Biochemist: Which surface of the target does this minibinder cover? The target is a bacterial histidine phosphatase family protein.

Target sequence: MDVRPVLSSAADSARDWILMKTIFLLRHAKSSWDDTSRDDHDRPLNQRGERAAALVGRFLQQEGLIPDLILCSSAKRTRETLTLVQAVLGDDHPALIEPDLYLAAADVLFDRLRKVGEDAASVMLIGHNPGLEDLATTLIAPKATALEDKLAAKFPTGGLAVIRLPGTRWRDLKRRSGSLELFVVPRDLV

Starting binder: MSRRKPDATLVVPAPPGQSVRKMRELIELARRQNIRVILVVGKSSEVFDRALERFRALDAASR

The two are predicted to dock like this:
């Protein structure tokens, strides 16, 4: 433990892990259409969406999938999703509320990720389609896996993708370089 | 710490590249004062730095 050389195959795997960034993509939970006079930005979650967000929070906690930082669109449905996830994870996990993430295109989201503070190893984006699903495509080096097929078929409300990318710095983030490690939807969590 | 209603909610701007460690510290120190912090993206770190310094001082005085 003290001064042993770290040259084993296991040590190489540990160093590869340290050189990775992790990105969680969470599409806001199911929202309500009950009040048609309300601006889209201010549409809340419905009851099903509230339950789904709590399920996602429990899944993250149980699996130890805890982001260092959360970037959250200013929309009501994304902020309510955040609140429900934080109710399970605790509210000591920093989350930045950002108007520019509302309905943002994948290029905007990608550029934002490159500005994340360098002491974060992992970041969760809570946002909207099609920007989130397009961002997933932008990040993943395609390997034609079953998970990739599932994500490409549908990235629903409350869907969670976990993508790992090589690199030690967010500012050096590269397109088409990551692997899809996990993709779950609320239906999978019941 | 507190699962009770906070005495106040403070909205604090932070720049896009703000240190995660410092954001976590601000949240925890504010929680000790029963203050909820909502972080929003902003242009300057000045307000953030002042808020952090203030809560550090309050925490030191409480110990």
């Amino acid at each position: 433990m003290d001064v042993r050389p770290v040259l084993s195959s296991a040590a190489d795997s540990a160093r590869d892990w340290i050189l990775m960034k992790t990105i969680f993509l969470l599409r806001h939970a199911k929202s309500s259409w009950d009040d048609t006079s309300r601006d889209d930005h201010d549409r809340p979650l419905n009851q099903r969406g509230e339950r789904a967000a709590a399920l996602v929070g429990r899944f993250l906690q149980q699996e130890g999938l805890i982001p260092d930082l959360i970037l959250c669109s200013s929309a009501k449905r994304t902020r309510e999703t955040l609140t429900l996830v934080q109710a399970v994870l605790g509210d000591d996990h920093p989350a930045l509320i950002e108007p520019d993430l509302y309905l943002a295109a994948a290029d905007v989201l990608f550029d934002r990720l490159r500005k994340v503070g360098e002491d974060a190893a992992s970041v969760m984006l809570i946002g909207h389609n099609p920007g989130l699903e397009d961002l997933a495509t932008t990040l993943i080096a395609p390997k034609a896996t079953a998970l990739e097929d599932k994500l490409a078929a549908k990235f629903p409300t409350g869907g969670l993708a976990v993508i790992r990318l090589p690199g030690t710095r967010w500012r050096d983030l590269k397109r088409r370089s990551g692997s899809l490690e996990l993709f779950v939807v609320p239906r999978d969590l019941v | 710490m507190s699962r009770r209603k906070p005495d106040a909610t403070l909205v604090v701007p932070a720049p896009p590249g703000q240190s995660v460690r410092k954001m976590r510290e601000l949240i925890e120190l504010a929680r000790r004062q029963n203050i909820r912090v909502i972080l929003v993206v902003g242009k300057s770190s000045e307000v953030f730095d002042r808020a952090l310094e203030r809560f550090r001082a309050l925490d030191a005085a409480s110990r």

Structural biologist: It covers an exposed strand edge and the neighbouring loops. The binder's second strand pairs with target I97 through the backbones of L39 and V41. Its first helix lies across target L69, P94 and L96, between the acidic D119 at one end and D91 at the other, while the preceding loop reaches target R112. All structures and outcomes here are computed, so the labels reflect predictions rather than measured affinities. Each candidate is compared with the parent sequence, meaning the best design so far.

Biochemist: What does I27->F do to the starting binder?

Structural biologist: It is predicted to be strongly deleterious. I27, in the first helix, rests against target P94, and with phenylalanine the binder has no reliable placement. Both side chains are hydrophobic, so I infer that the larger, rigid ring fits poorly.

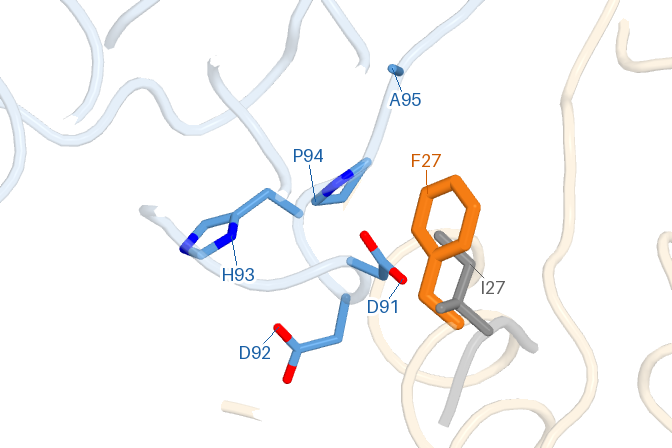
Binder I27->F beside target D91, D92 and P94, with the old side chain gray, the new one orange and target residues blue. The close-ups each come from a single predicted structure, whose polar contacts are dashed; a bond that most other predictions lack is treated as absent in the text.

Biochemist: How about V20->K with L39->S?

Structural biologist: The pair is predicted to be highly deleterious. V20, near the start of the helix, nestles against target D68 and A120 and hydrogen-bonds to D119 through its backbone. L39 pairs with target I97. Lysine may be too long, and serine favors strands less than leucine does, but the new pose is too uncertain to show which matters.

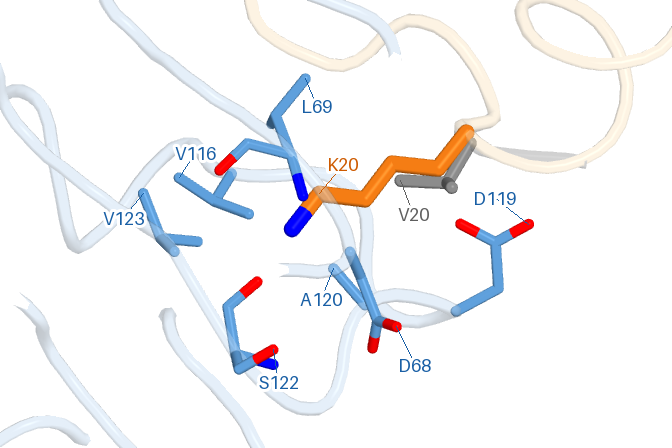
Binder V20->K overlaid on the parent pose, near target D68, D119 and A120.

Biochemist: And P16->D together with V20->N?

Structural biologist: Those are also predicted to be strongly deleterious, leaving no dependable pose. In the parent sequence, the backbone of loop residue P16 hydrogen-bonds to target R112. Aspartate could attract that arginine, but it gives up proline's rigidity, while asparagine puts a polar group in V20's close-fitting site. Either could be responsible.

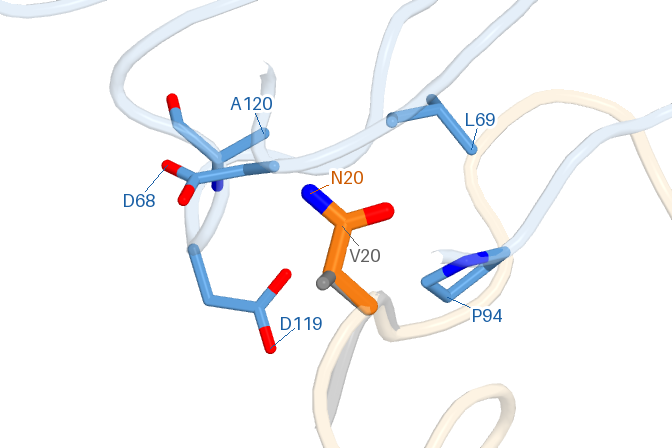
Binder V20->N overlaid on the parent pose, near target D68, L69 and A120.

Biochemist: What happens with R24->S and L39->I?

Structural biologist: A large deleterious effect is predicted. R24 lies against target P94, which serine may be too short to reach. Isoleucine should still allow L39's backbone pairing with target I97, though it branches closer to the main chain. Without a trustworthy new pose, I cannot apportion the loss.

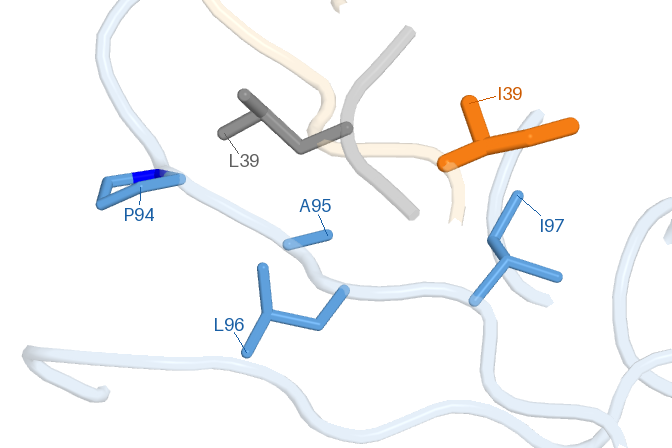
Binder L39->I beside target A95, L96 and I97.

Biochemist: What about R21->K with R24->K?

Structural biologist: This candidate is predicted to be beneficial and becomes the parent sequence. Both helix positions keep their roles: K21 makes the same backbone hydrogen bond to target D119, and K24 still leans on target P94. Lysine retains a positive charge and a long hydrocarbon stem, reasonable features near acidic loops and a proline. The unchanged contacts don't explain the gain, however, and neither edit can claim it alone.

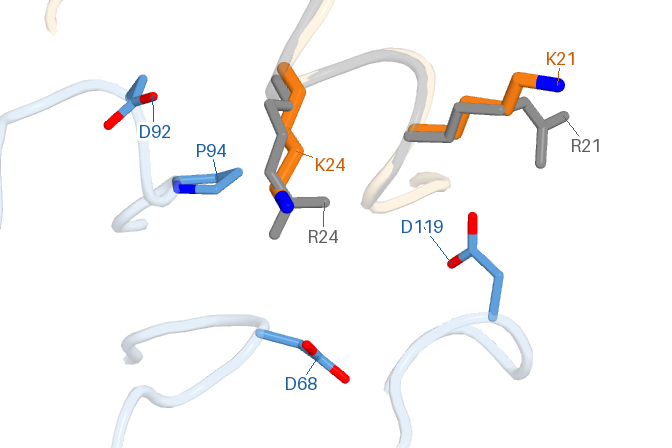
Binder R21->K and R24->K near target D68, D92, P94 and D119.

Biochemist: How does R31->D fare on that background?

Structural biologist: It is predicted to be severely deleterious. R31, toward the helix's far end, forms a salt bridge with target D91, whereas D31 makes no lasting contact. Since this edit comes alone, position 31 clearly matters to the prediction. The likely reason is that a long, positive partner becomes a short, negative one facing an acidic loop.

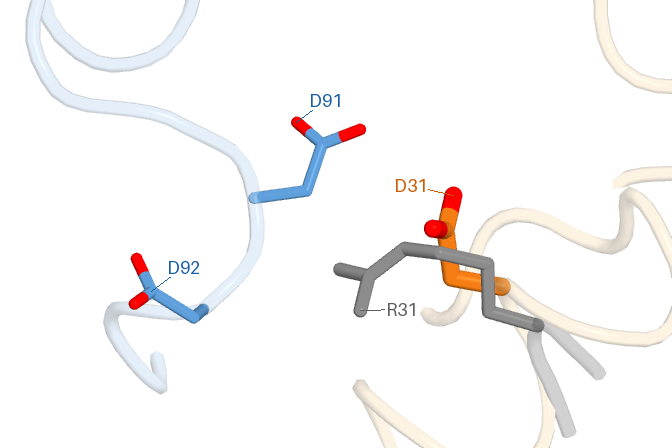
Binder R31->D near target D91 and D92.

Biochemist: Suppose P16->D comes with V20->T?

Structural biologist: That combination is predicted to be very deleterious. The pose becomes uncertain, so neither the loop's bond to target R112 nor the fit against target D68 and A120 can be counted on. Threonine has nearly valine's shape, with a hydroxyl replacing a methyl. This could mean that polarity is unwelcome there, or that P16->D is damaging enough by itself.

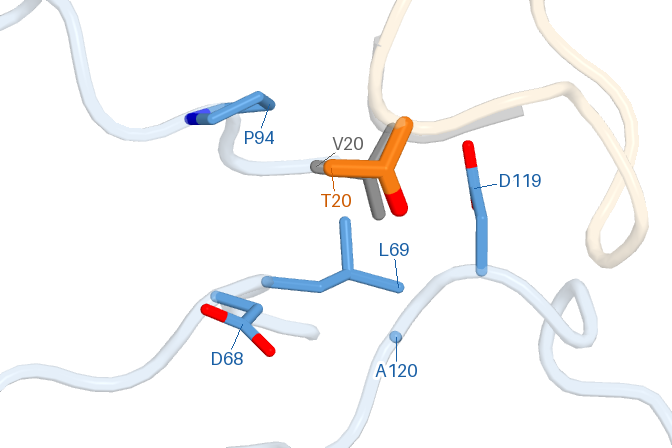
Binder V20->T overlaid on the parent pose, near target D68, D119 and A120.

Biochemist: And V20->S with R31->K?

Structural biologist: Together they are predicted to be strongly deleterious, with no convincing placement on the target. Serine offers less nonpolar surface to target A120. Lysine keeps the charge that suits target D91, but has less reach and fewer hydrogen-bond donors than arginine. Whether K31 alone would be tolerated remains open.

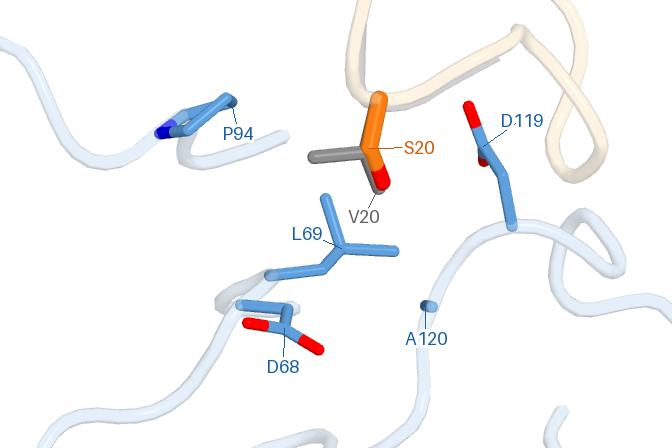
Binder V20->S overlaid on the parent pose, near target D68, L69 and A120.

Biochemist: What does P15->V do?

Structural biologist: It is predicted to be highly deleterious. P15 only grazes target L96, yet the valine version has no well-defined pose. So slight a contact hardly explains that. Perhaps this proline holds the binder's loop in a shape that positions its neighbours.

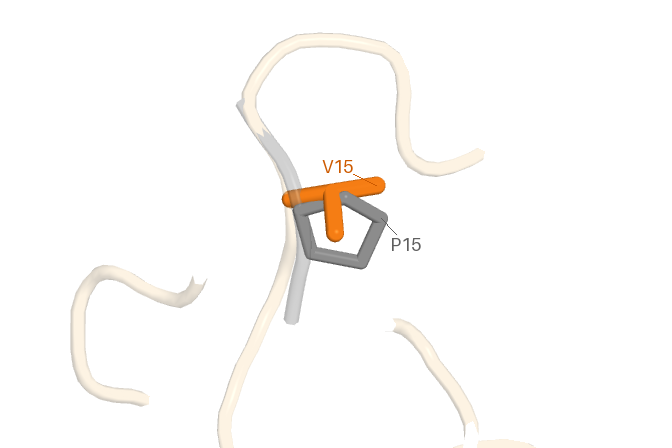
Binder P15->V overlaid on the parent pose, with no target residue close enough to be drawn.

Biochemist: How about Q18->T with K21->R?

Structural biologist: The prediction is neutral, so the parent sequence stays. Q18, in the loop, brushes target G117, and threonine makes no persistent contact. R21 keeps the bond to target D119, as expected of a backbone interaction. Both changes seem tolerable, although opposing effects could cancel.

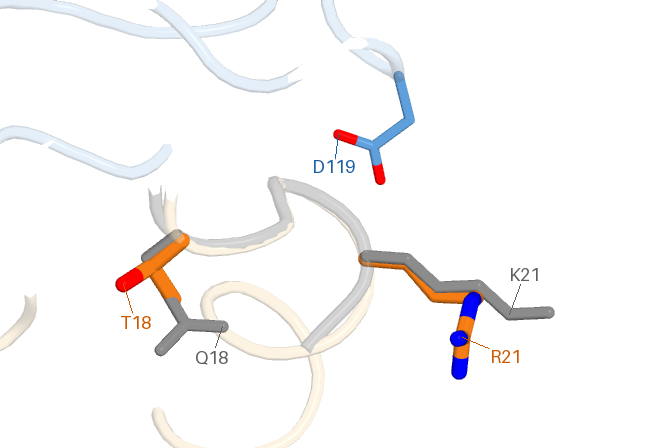
Binder Q18->T and K21->R, with target D119.

Biochemist: What is the result of P16->W?

Structural biologist: It is predicted to be plainly deleterious. Tryptophan preserves the backbone bond to target R112 and lays its ring against R112 and K115, while binder V20 gains contact with target D119. Aromatic rings often suit cationic side chains, so the contacts don't account for the decline. Losing proline's restraint on the loop may cost more than the ring gains, which would also fit the P16->D candidates.

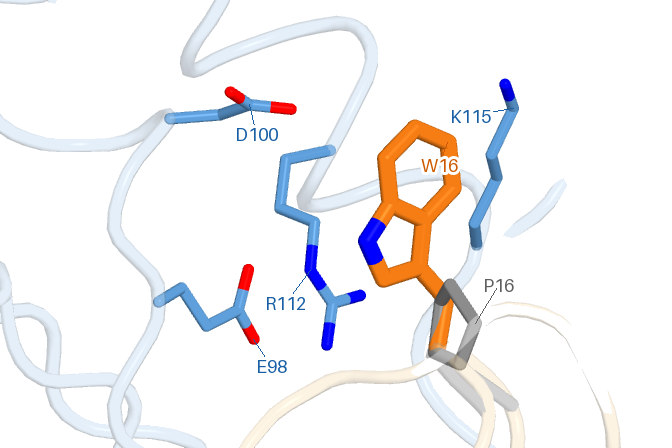
Binder P16->W near target E98, R112 and K115.

Biochemist: And A14->L?

Structural biologist: That edit is predicted to be strongly deleterious. A14, in the first strand, makes only glancing contact with target L96. Leucine might seem a natural partner for another leucine, but the binder no longer settles into a credible pose. I suspect there is too little room, either at the interface or within the binder.

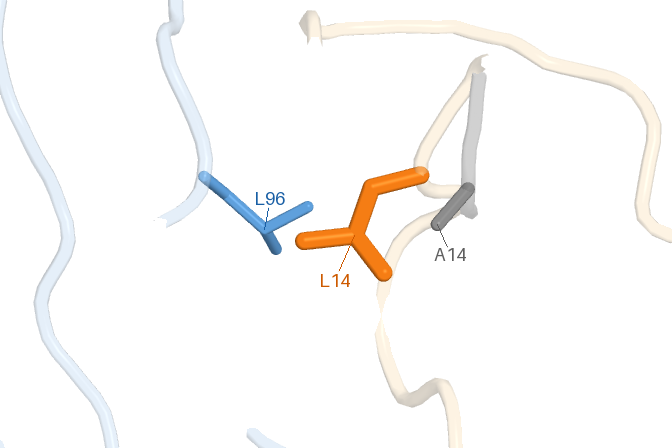
Binder A14->L overlaid on the parent pose, beside target L96.

Biochemist: What about K24->R with A57->E?

Structural biologist: They are predicted to be neutral, and neither is kept. K24 sits against target P94, while arginine just skims D68, D92 and P94. Position 57, in the second helix, has no stable target contact as alanine or glutamate. Either long, basic residue appears workable at 24, so the earlier gain still cannot be assigned to one lysine.

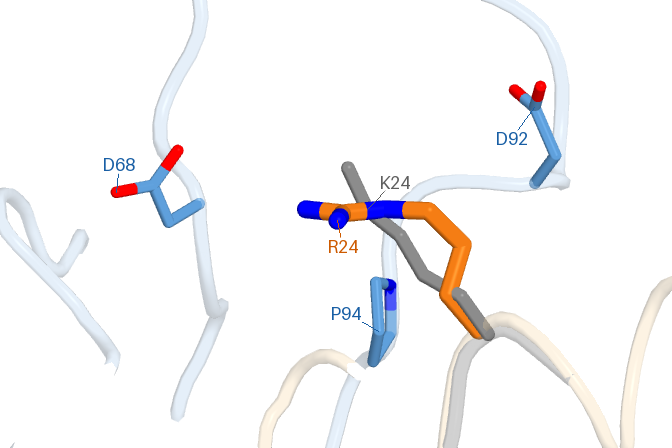
Binder K24->R near target D68, D92 and P94.

Biochemist: How do K21->I and M23->H turn out?

Structural biologist: They are predicted to be severely deleterious. I21 retains the backbone bond to target D119. M23 spans target L69, P94 and L96, but histidine keeps only P94, and a new contact between binder V40 and target I97 does not compensate. Flexible, nonpolar methionine plausibly fills this hydrophobic patch better than a polar ring. Removing the positive charge at 21 may also contribute.

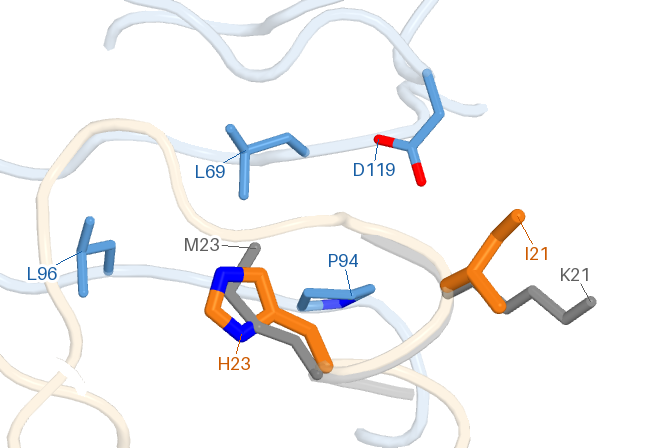
Binder K21->I and M23->H near target L69, P94, L96 and D119.

Biochemist: What happens with K24->F and I27->R?

Structural biologist: A clear deleterious effect is predicted. F24 keeps the contact with target P94 and adds D92. R27 leaves P94, lies against D92 and hydrogen-bonds to the backbone of target D91 and H93. Binder V20 also reaches target L69, but binder R31 loses its salt bridge with D91. The new arginine may compete with R31 for that loop, though the phenylalanine could share the blame.

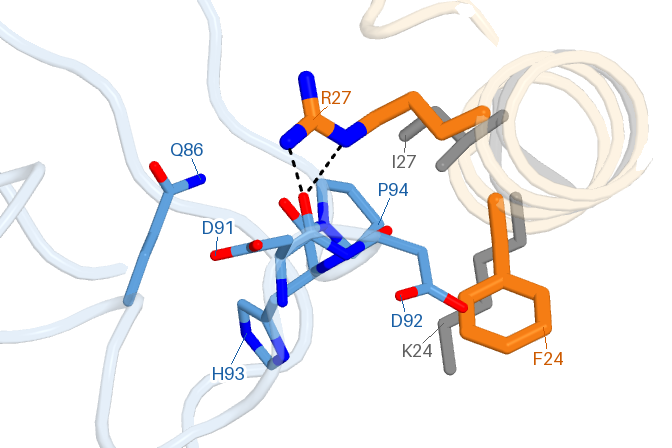
Binder K24->F and I27->R near target D91, D92, H93 and P94.

Biochemist: What does Q18->M do?

Structural biologist: It is predicted to be beneficial, and joins K21 and K24 in the parent sequence. Methionine, like glutamine, makes only a faint contact with target G117. The gain belongs to this edit, but the contacts don't reveal its source. A similarly long, less polar side chain might subtly favor the loop's bound shape.

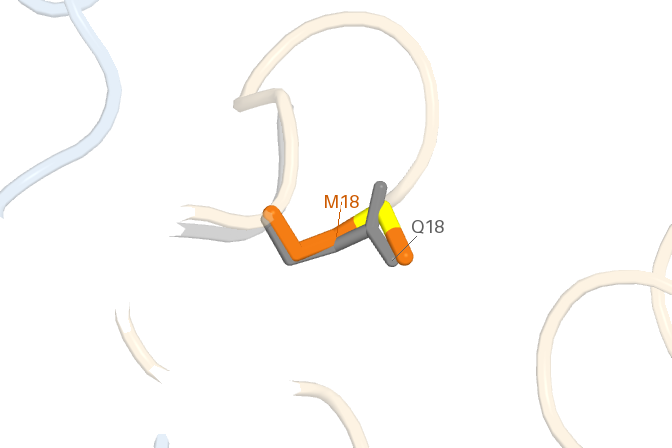
Binder Q18->M, with no target residue close enough to be drawn.

Biochemist: And V20->N with R31->Y?

Structural biologist: This candidate is predicted to be strongly deleterious. The binder adopts a different pose, with N20 hydrogen-bonding to target D42 and R79 instead of sitting by D68, D119 and A120. Y31 has no consistent contact, so the salt bridge to target D91 is gone. Altering both ends of the helix together may remove what holds it in place.

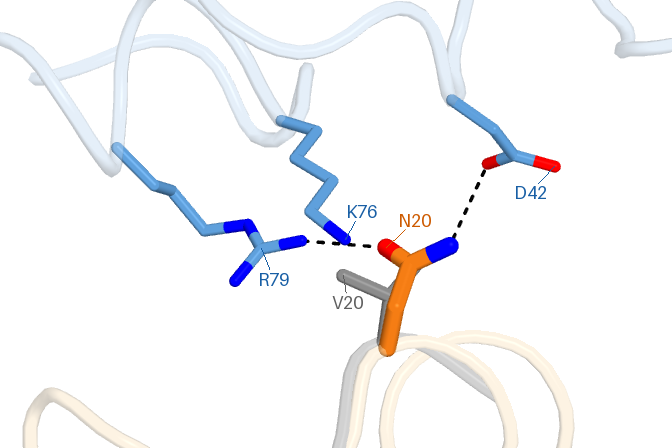
Binder V20->N near target D42, K76 and R79, with the old binder overlaid on the new pose.

Biochemist: Which design comes out best overall?

Structural biologist: The one carrying Q18->M, R21->K and R24->K. It is predicted to improve on the start, with a confidently modelled interface that retains the original contacts.

Final binder: MSRRKPDATLVVPAPPGMSVKKMKELIELARRQNIRVILVVGKSSEVFDRALERFRALDAASR

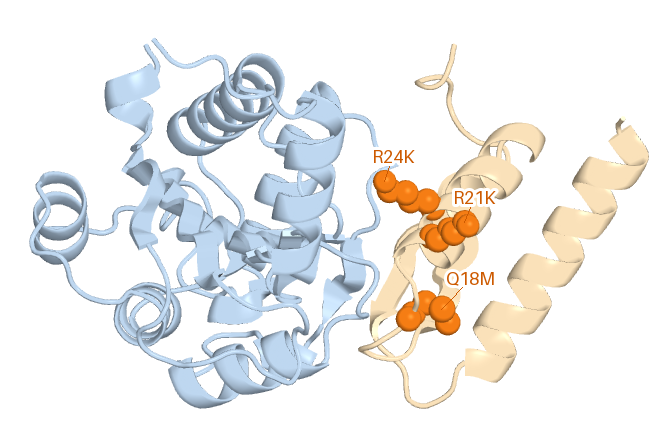
The whole final complex, with the target pale blue, the binder pale orange and the side chains that differ from the start as orange spheres.

Biochemist: So what does this target want from a binder?

Structural biologist: The predictions favor a strand paired with target I97 through binder L39 and V41, with their side chains against target L96 and E98. Alongside it, they favor a helix presenting flexible, nonpolar M23 to the target's L69, P94 and L96 patch, and compact, hydrophobic I27 to P94.

At one end of that helix, binder S19 and the backbones of residues 20 and 21 hydrogen-bond to target D119. Small, nonpolar valine looks preferable at 20, although every replacement comes with another edit. At the other end, the predictions favor arginine at 31 facing target D91. Long, basic side chains suit 21 and 24, with lysines in the best design. Just before the helix, they favor small A14, both P15 and P16, and methionine at 18.

They argue against added bulk at 14 or 27, a negative charge at 31, replacing those prolines and, less certainly, polar residues at 20 or 23. Extra contacts alone are a poor guide here, since several candidates gain them and are still predicted to fare worse.